Researcher: The target is a YibL family ribosome-associated protein: MKEKAEIKRLSDKLDALRRKEAGLLLQEIDSVTTHALDENRAEQEKLSAEIERLRAVQASHFSTKAQQLLKMPFSREITKKEQADMGSLKKAVRGIEVVHPMTALGREMGLKVVTGYAKKEF

The starting antibody Fv, numbered sequentially along each chain, is: VH: EVQLLESGGGLVQPGGSLRLSCAASGFTFSDYTMSWVRQAPGKGLEWVSSIGSGDDKTYYADSVKGRFTISRDNSKNTLYLQMNSLRAEDTAVYYCARLTVGINSDPSQSAVWGQGTTVTVSS VL: QAVLTQPASLSASPGASASLTCTLRSGLNVVFSPIYWYQQKPGSPPQYLLRYFTDSNKQQGSGVPSRFSGSKDASANAGILLISGLQSEDEADYYCMILDPIRAVFGGGTKLTVL

Modeller: All structures and binding effects here are computed, not measured.

Researcher: Does VH K57L with VL L99I make the antibody bind better?

Modeller: No, it is predicted to bind worse. In the parent sequence, VH K57 rests against target T34 and VL L99 against target L25. The mutant has no reliable pose, so contacts cannot show which mutation is responsible.

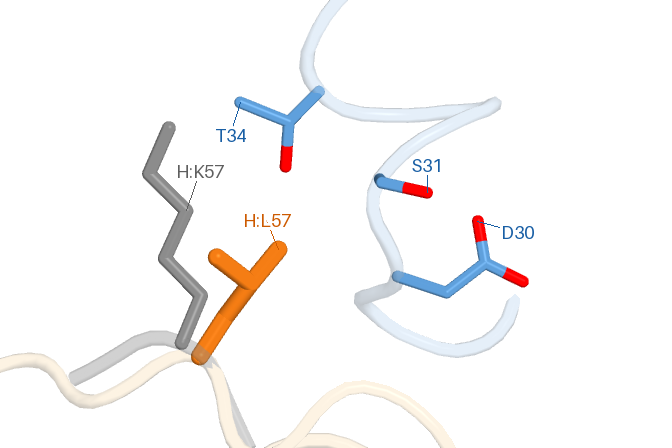
VH K57L near target D30, S31 and T34, with the old side chain gray, the new one orange and target residues blue. Throughout, dashed lines are the polar contacts of just the one model drawn; the text follows the consensus of the predictions, so the two can differ.

Researcher: What happens to binding with VL F53Y and VL P101Y?

Modeller: Predicted binding increases greatly, and this mutant becomes the parent sequence. VL Y53 keeps the contact with target A22 and adds L26, while VL P34 also gains A22. VL P101 meets only target R41, whereas tyrosine also reaches L37 and hydrogen-bonds to D38. Its ring and hydroxyl plausibly suit this partly hydrophobic, partly charged helix, though either mutation could drive the gain.

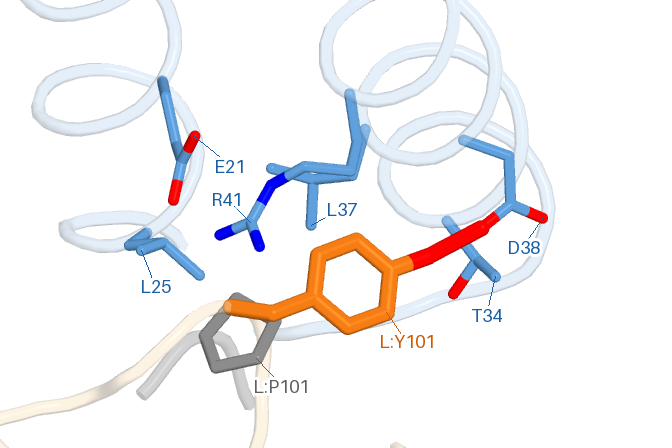
VL P101Y with target residues including L37, D38 and R41.

Researcher: Compared with that parent sequence, do VL F32D and VL R51M improve binding?

Modeller: No, predicted binding declines sharply. VL F32 lies against target D15, R18 and R19, while aspartate only grazes R18, R19 and A22. Nearby positive charges apparently cannot compensate for losing the ring. VL M51 retains the arginine's contact with target L26, but VH S53 loses its backbone hydrogen bond to target I29.

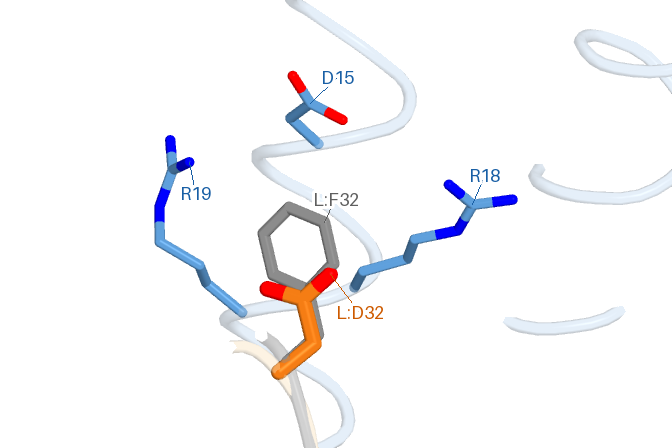
VL F32D with target D15, R18 and R19.

Researcher: Is the antibody a worse binder after VH G52I and VL N57M?

Modeller: No, it is predicted to bind better, and both mutations join the parent sequence. VH G52 hardly reaches target I29, whereas isoleucine packs against D30 and T34. VL M57 turns a glancing contact with target L26 into a fuller one. Both probably add buried nonpolar surface.

Elsewhere, VH S53 shifts its backbone hydrogen bond from target I29 to S31, and VL R51 gains a bond to the target L26 backbone. VL L99 picks up target I29, while VL I102 leaves target L37.

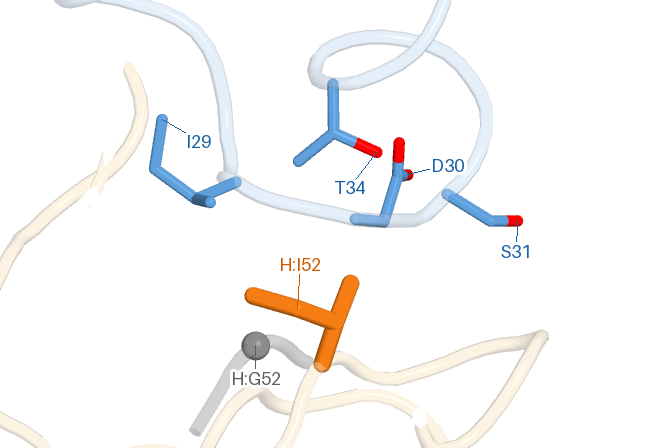
VH G52I with target I29, D30, S31 and T34.

Researcher: Do VH D31E and VL S33E make it bind better?

Modeller: No, predicted binding stays about the same, so the parent sequence stands. Neither position steadily touches the target before or after. VL L99 loses target I29 at no evident cost.

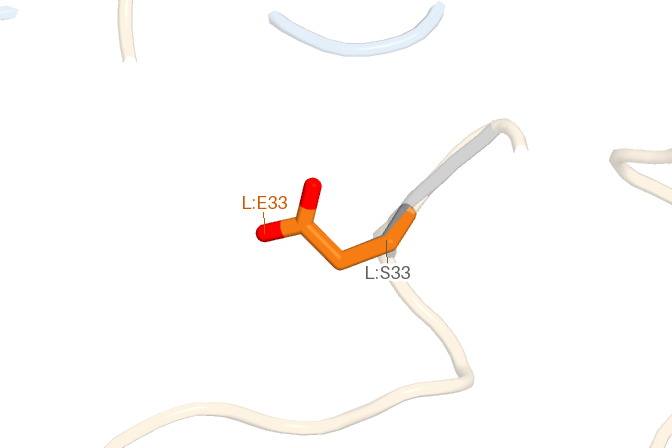
VL S33E, with no target residue close enough to draw.

Researcher: Suppose I introduce VH N104T and VL P34Y. What happens?

Modeller: Predicted binding decreases greatly, and the mutant cannot be placed reliably. VH N104 has no stable target contact, but VL P34 nestles against target A22, L25 and L26. I suspect tyrosine is too bulky there, or that the loop needs proline's rigidity.

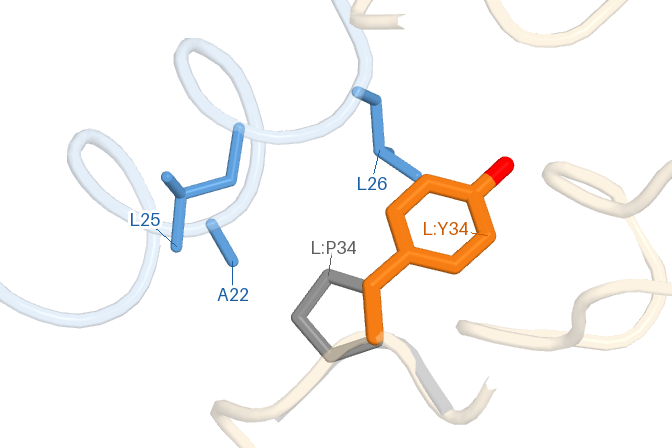
VL P34Y overlaid on the parent pose, with target A22, L25 and L26.

Researcher: Does pairing VL P34Y with VL F32W improve on the parent sequence?

Modeller: No, modelled binding declines steeply, again without a dependable pose. Both mutations enlarge side chains already touching the target helix between D15 and L26. Two poor mutants now share VL P34Y, which casts suspicion on it without isolating it.

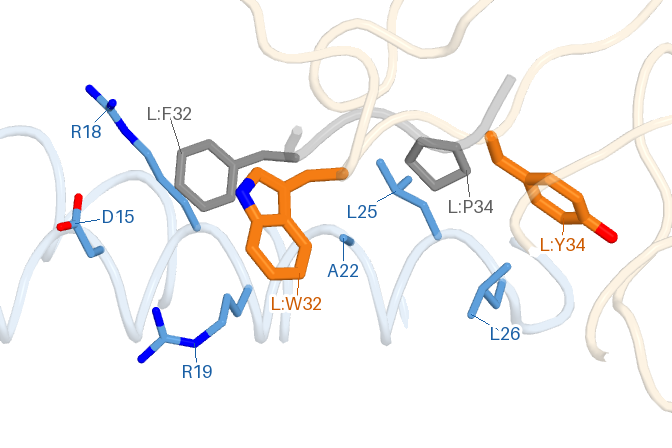
VL F32W and VL P34Y with target D15, R18, R19, A22, L25 and L26.

Researcher: Is binding worse after VL F32Y and VL Y53K?

Modeller: Yes, it is predicted to be much worse. VL F32Y adds a hydroxyl near target D15, R18 and R19, and VL Y53K replaces a ring with a charged chain beside target A22 and L26. Lysine seems ill suited to that nonpolar patch, but there is no trustworthy pose to check.

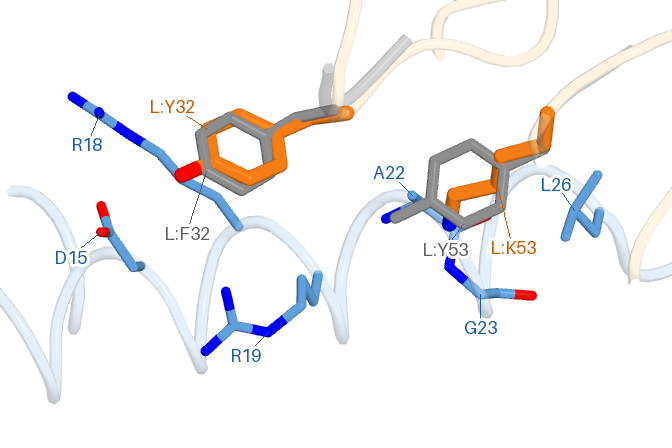
VL F32Y and VL Y53K overlaid on the parent pose, with target residues including R18, R19, A22 and L26.

Researcher: Do VH I52L and VL F32E strengthen binding?

Modeller: No, the mutant is predicted to bind far worse. VH L52 keeps target T34 but loses D30, and VL E32 keeps target R18 but loses D15 and R19. Reduced packing at either site could explain the drop.

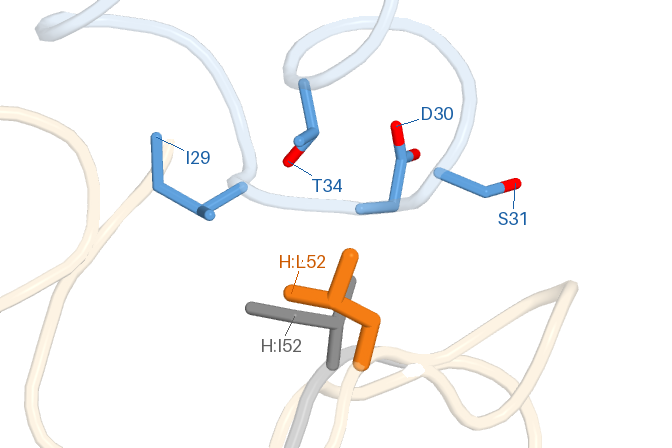
VH I52L with target I29, D30, S31 and T34.

Researcher: What happens if I introduce VH I52V and VH I103V?

Modeller: Computed binding stays put, and neither mutation is kept. VH V52 still touches target D30 and T34. VH V103 preserves the backbone hydrogen bond to target L26 and packs against it too. Valine branches like isoleucine, which may be enough, although VL L99 loses target I29.

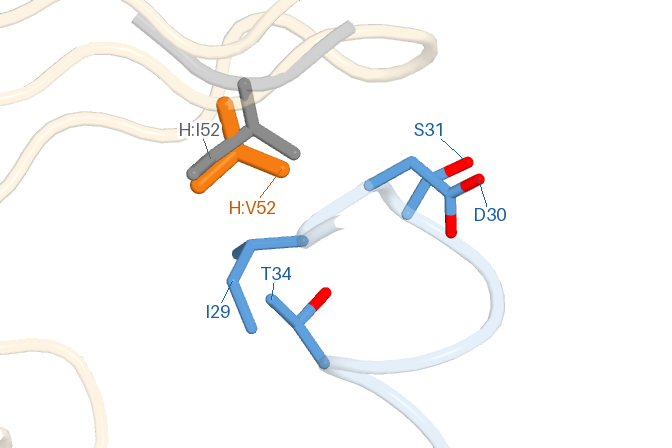
VH I52V with target I29, D30, S31 and T34.

Researcher: Against the parent sequence, is binding improved by VL S33A and VL Y101R?

Modeller: No, predicted binding is on a par, so neither carries forward. VL position 33 still has no steady contact. VL R101 trades tyrosine's packing against target L37, D38 and R41, and its hydrogen bond, for a salt bridge to D38. The charge pairing may offset those losses.

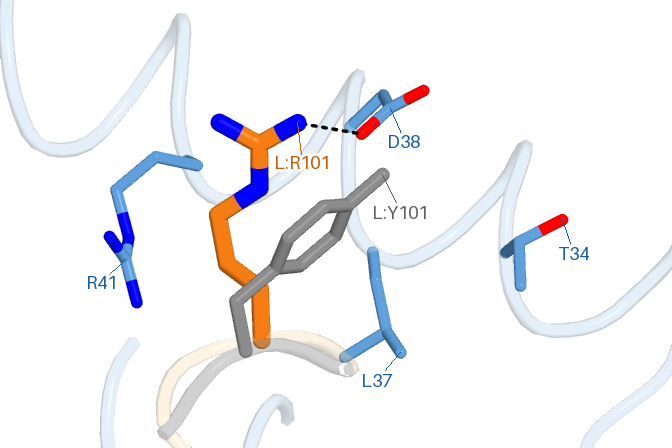
VL Y101R with target T34, L37, D38 and R41.

Researcher: Is it a worse binder with VH I52V and VL M57I?

Modeller: No, it is expected to bind about the same, leaving the parent sequence unchanged. VH V52 retains target D30 and T34, and VL I57 retains target L26, suggesting some freedom among hydrophobic side chains. VL L99 again loses target I29.

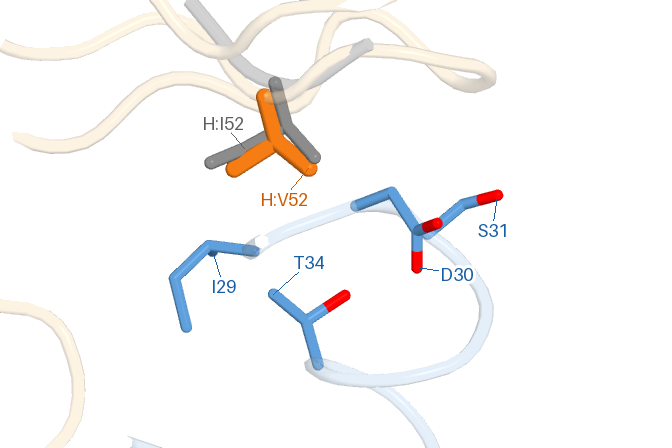
VH I52V beside target I29, D30, S31 and T34.

Researcher: Do VH S53K and VL F32K make it bind better?

Modeller: No, predicted binding is far worse, with no convincing pose. In the parent sequence, VH S53 bonds to target S31 through its backbone, which lysine could also do. VL F32K removes the ring and puts positive charge near target R18 and R19, so repulsion is plausible but unconfirmed.

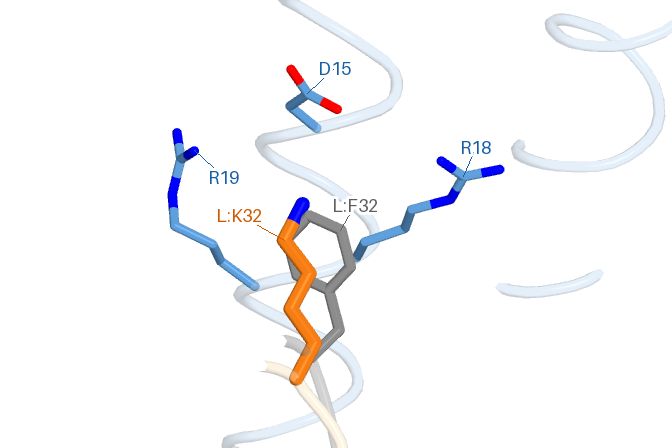
VL F32K with target D15, R18 and R19.

Researcher: What do VH D31E and VH I52G do to binding?

Modeller: Predicted binding decreases. VH G52 gives up target D30 and T34 and merely brushes I29, while VH E31 now skims target E28. Hydrogen bonds disappear between VH S53 and target S31, VH G102 and target E28, and VL R51 and target L26, though VL I102 regains target L37. Since VH D31E appears tolerated in another mutant, glycine is the likelier cause.

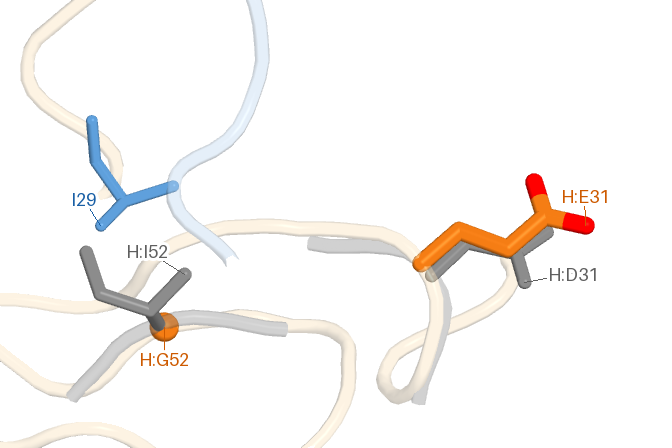
VH I52G and VH D31E with target I29.

Researcher: Do VH S53K and VL Y53Q improve on the parent sequence?

Modeller: No, predicted binding declines greatly. VH K53 keeps the backbone bond to target S31 and adds contact with D30. VL Q53 holds target L26 but loses A22, and VH Y32 loses target E28. The missing ring may matter, but these modest changes do not fully explain the drop.

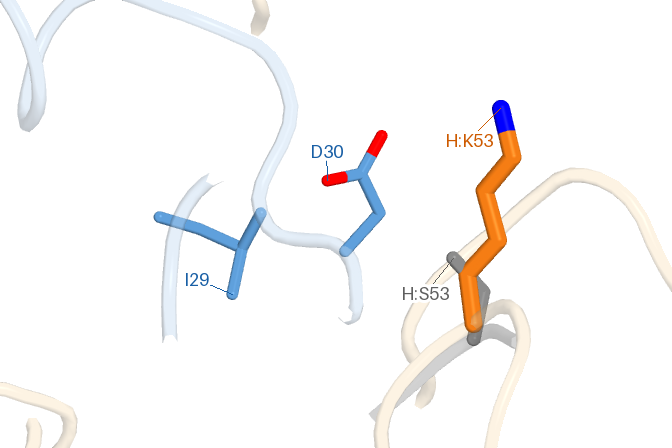
VH S53K with target I29 and D30.

Researcher: Which design ranks best overall?

Modeller: The one carrying VH G52I with VL F53Y, N57M and P101Y. It is predicted to bind far better than the start, with moderate confidence in its interface: VH: EVQLLESGGGLVQPGGSLRLSCAASGFTFSDYTMSWVRQAPGKGLEWVSSIISGDDKTYYADSVKGRFTISRDNSKNTLYLQMNSLRAEDTAVYYCARLTVGINSDPSQSAVWGQGTTVTVSS VL: QAVLTQPASLSASPGASASLTCTLRSGLNVVFSPIYWYQQKPGSPPQYLLRYYTDSMKQQGSGVPSRFSGSKDASANAGILLISGLQSEDEADYYCMILDYIRAVFGGGTKLTVL

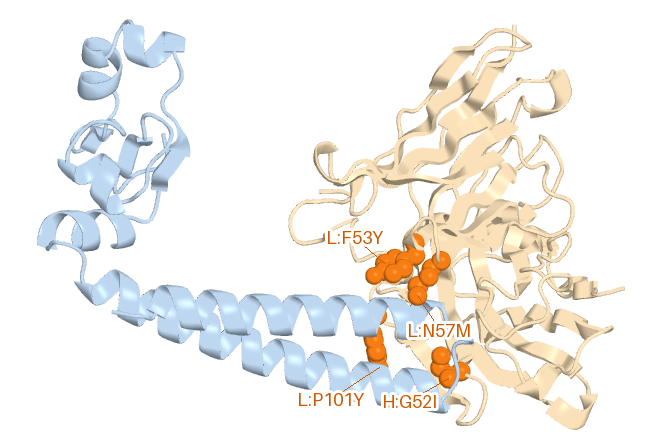
The final complex, with the target pale blue, the antibody pale orange and side chains that differ from the start as orange spheres.

Researcher: What does this target want from a binder?

Modeller: The mutations come in pairs, so individual preferences are inferred. Along the target helix from D15 to L26, the predictions favor phenylalanine at VL 32, compact proline at VL 34, an aromatic ring at VL 53, and methionine or isoleucine at VL 57. At VL 101 they favor a partner for target D38, either tyrosine or arginine.

Near target D30 and T34, they favor isoleucine or valine at VH 52, alongside backbone hydrogen bonds from VH 53, 102 and 103 to target S31, E28 and L26. They argue against glycine or leucine at VH 52, charged or larger residues at VL 32, tyrosine at VL 34, and flexible polar side chains at VL 53.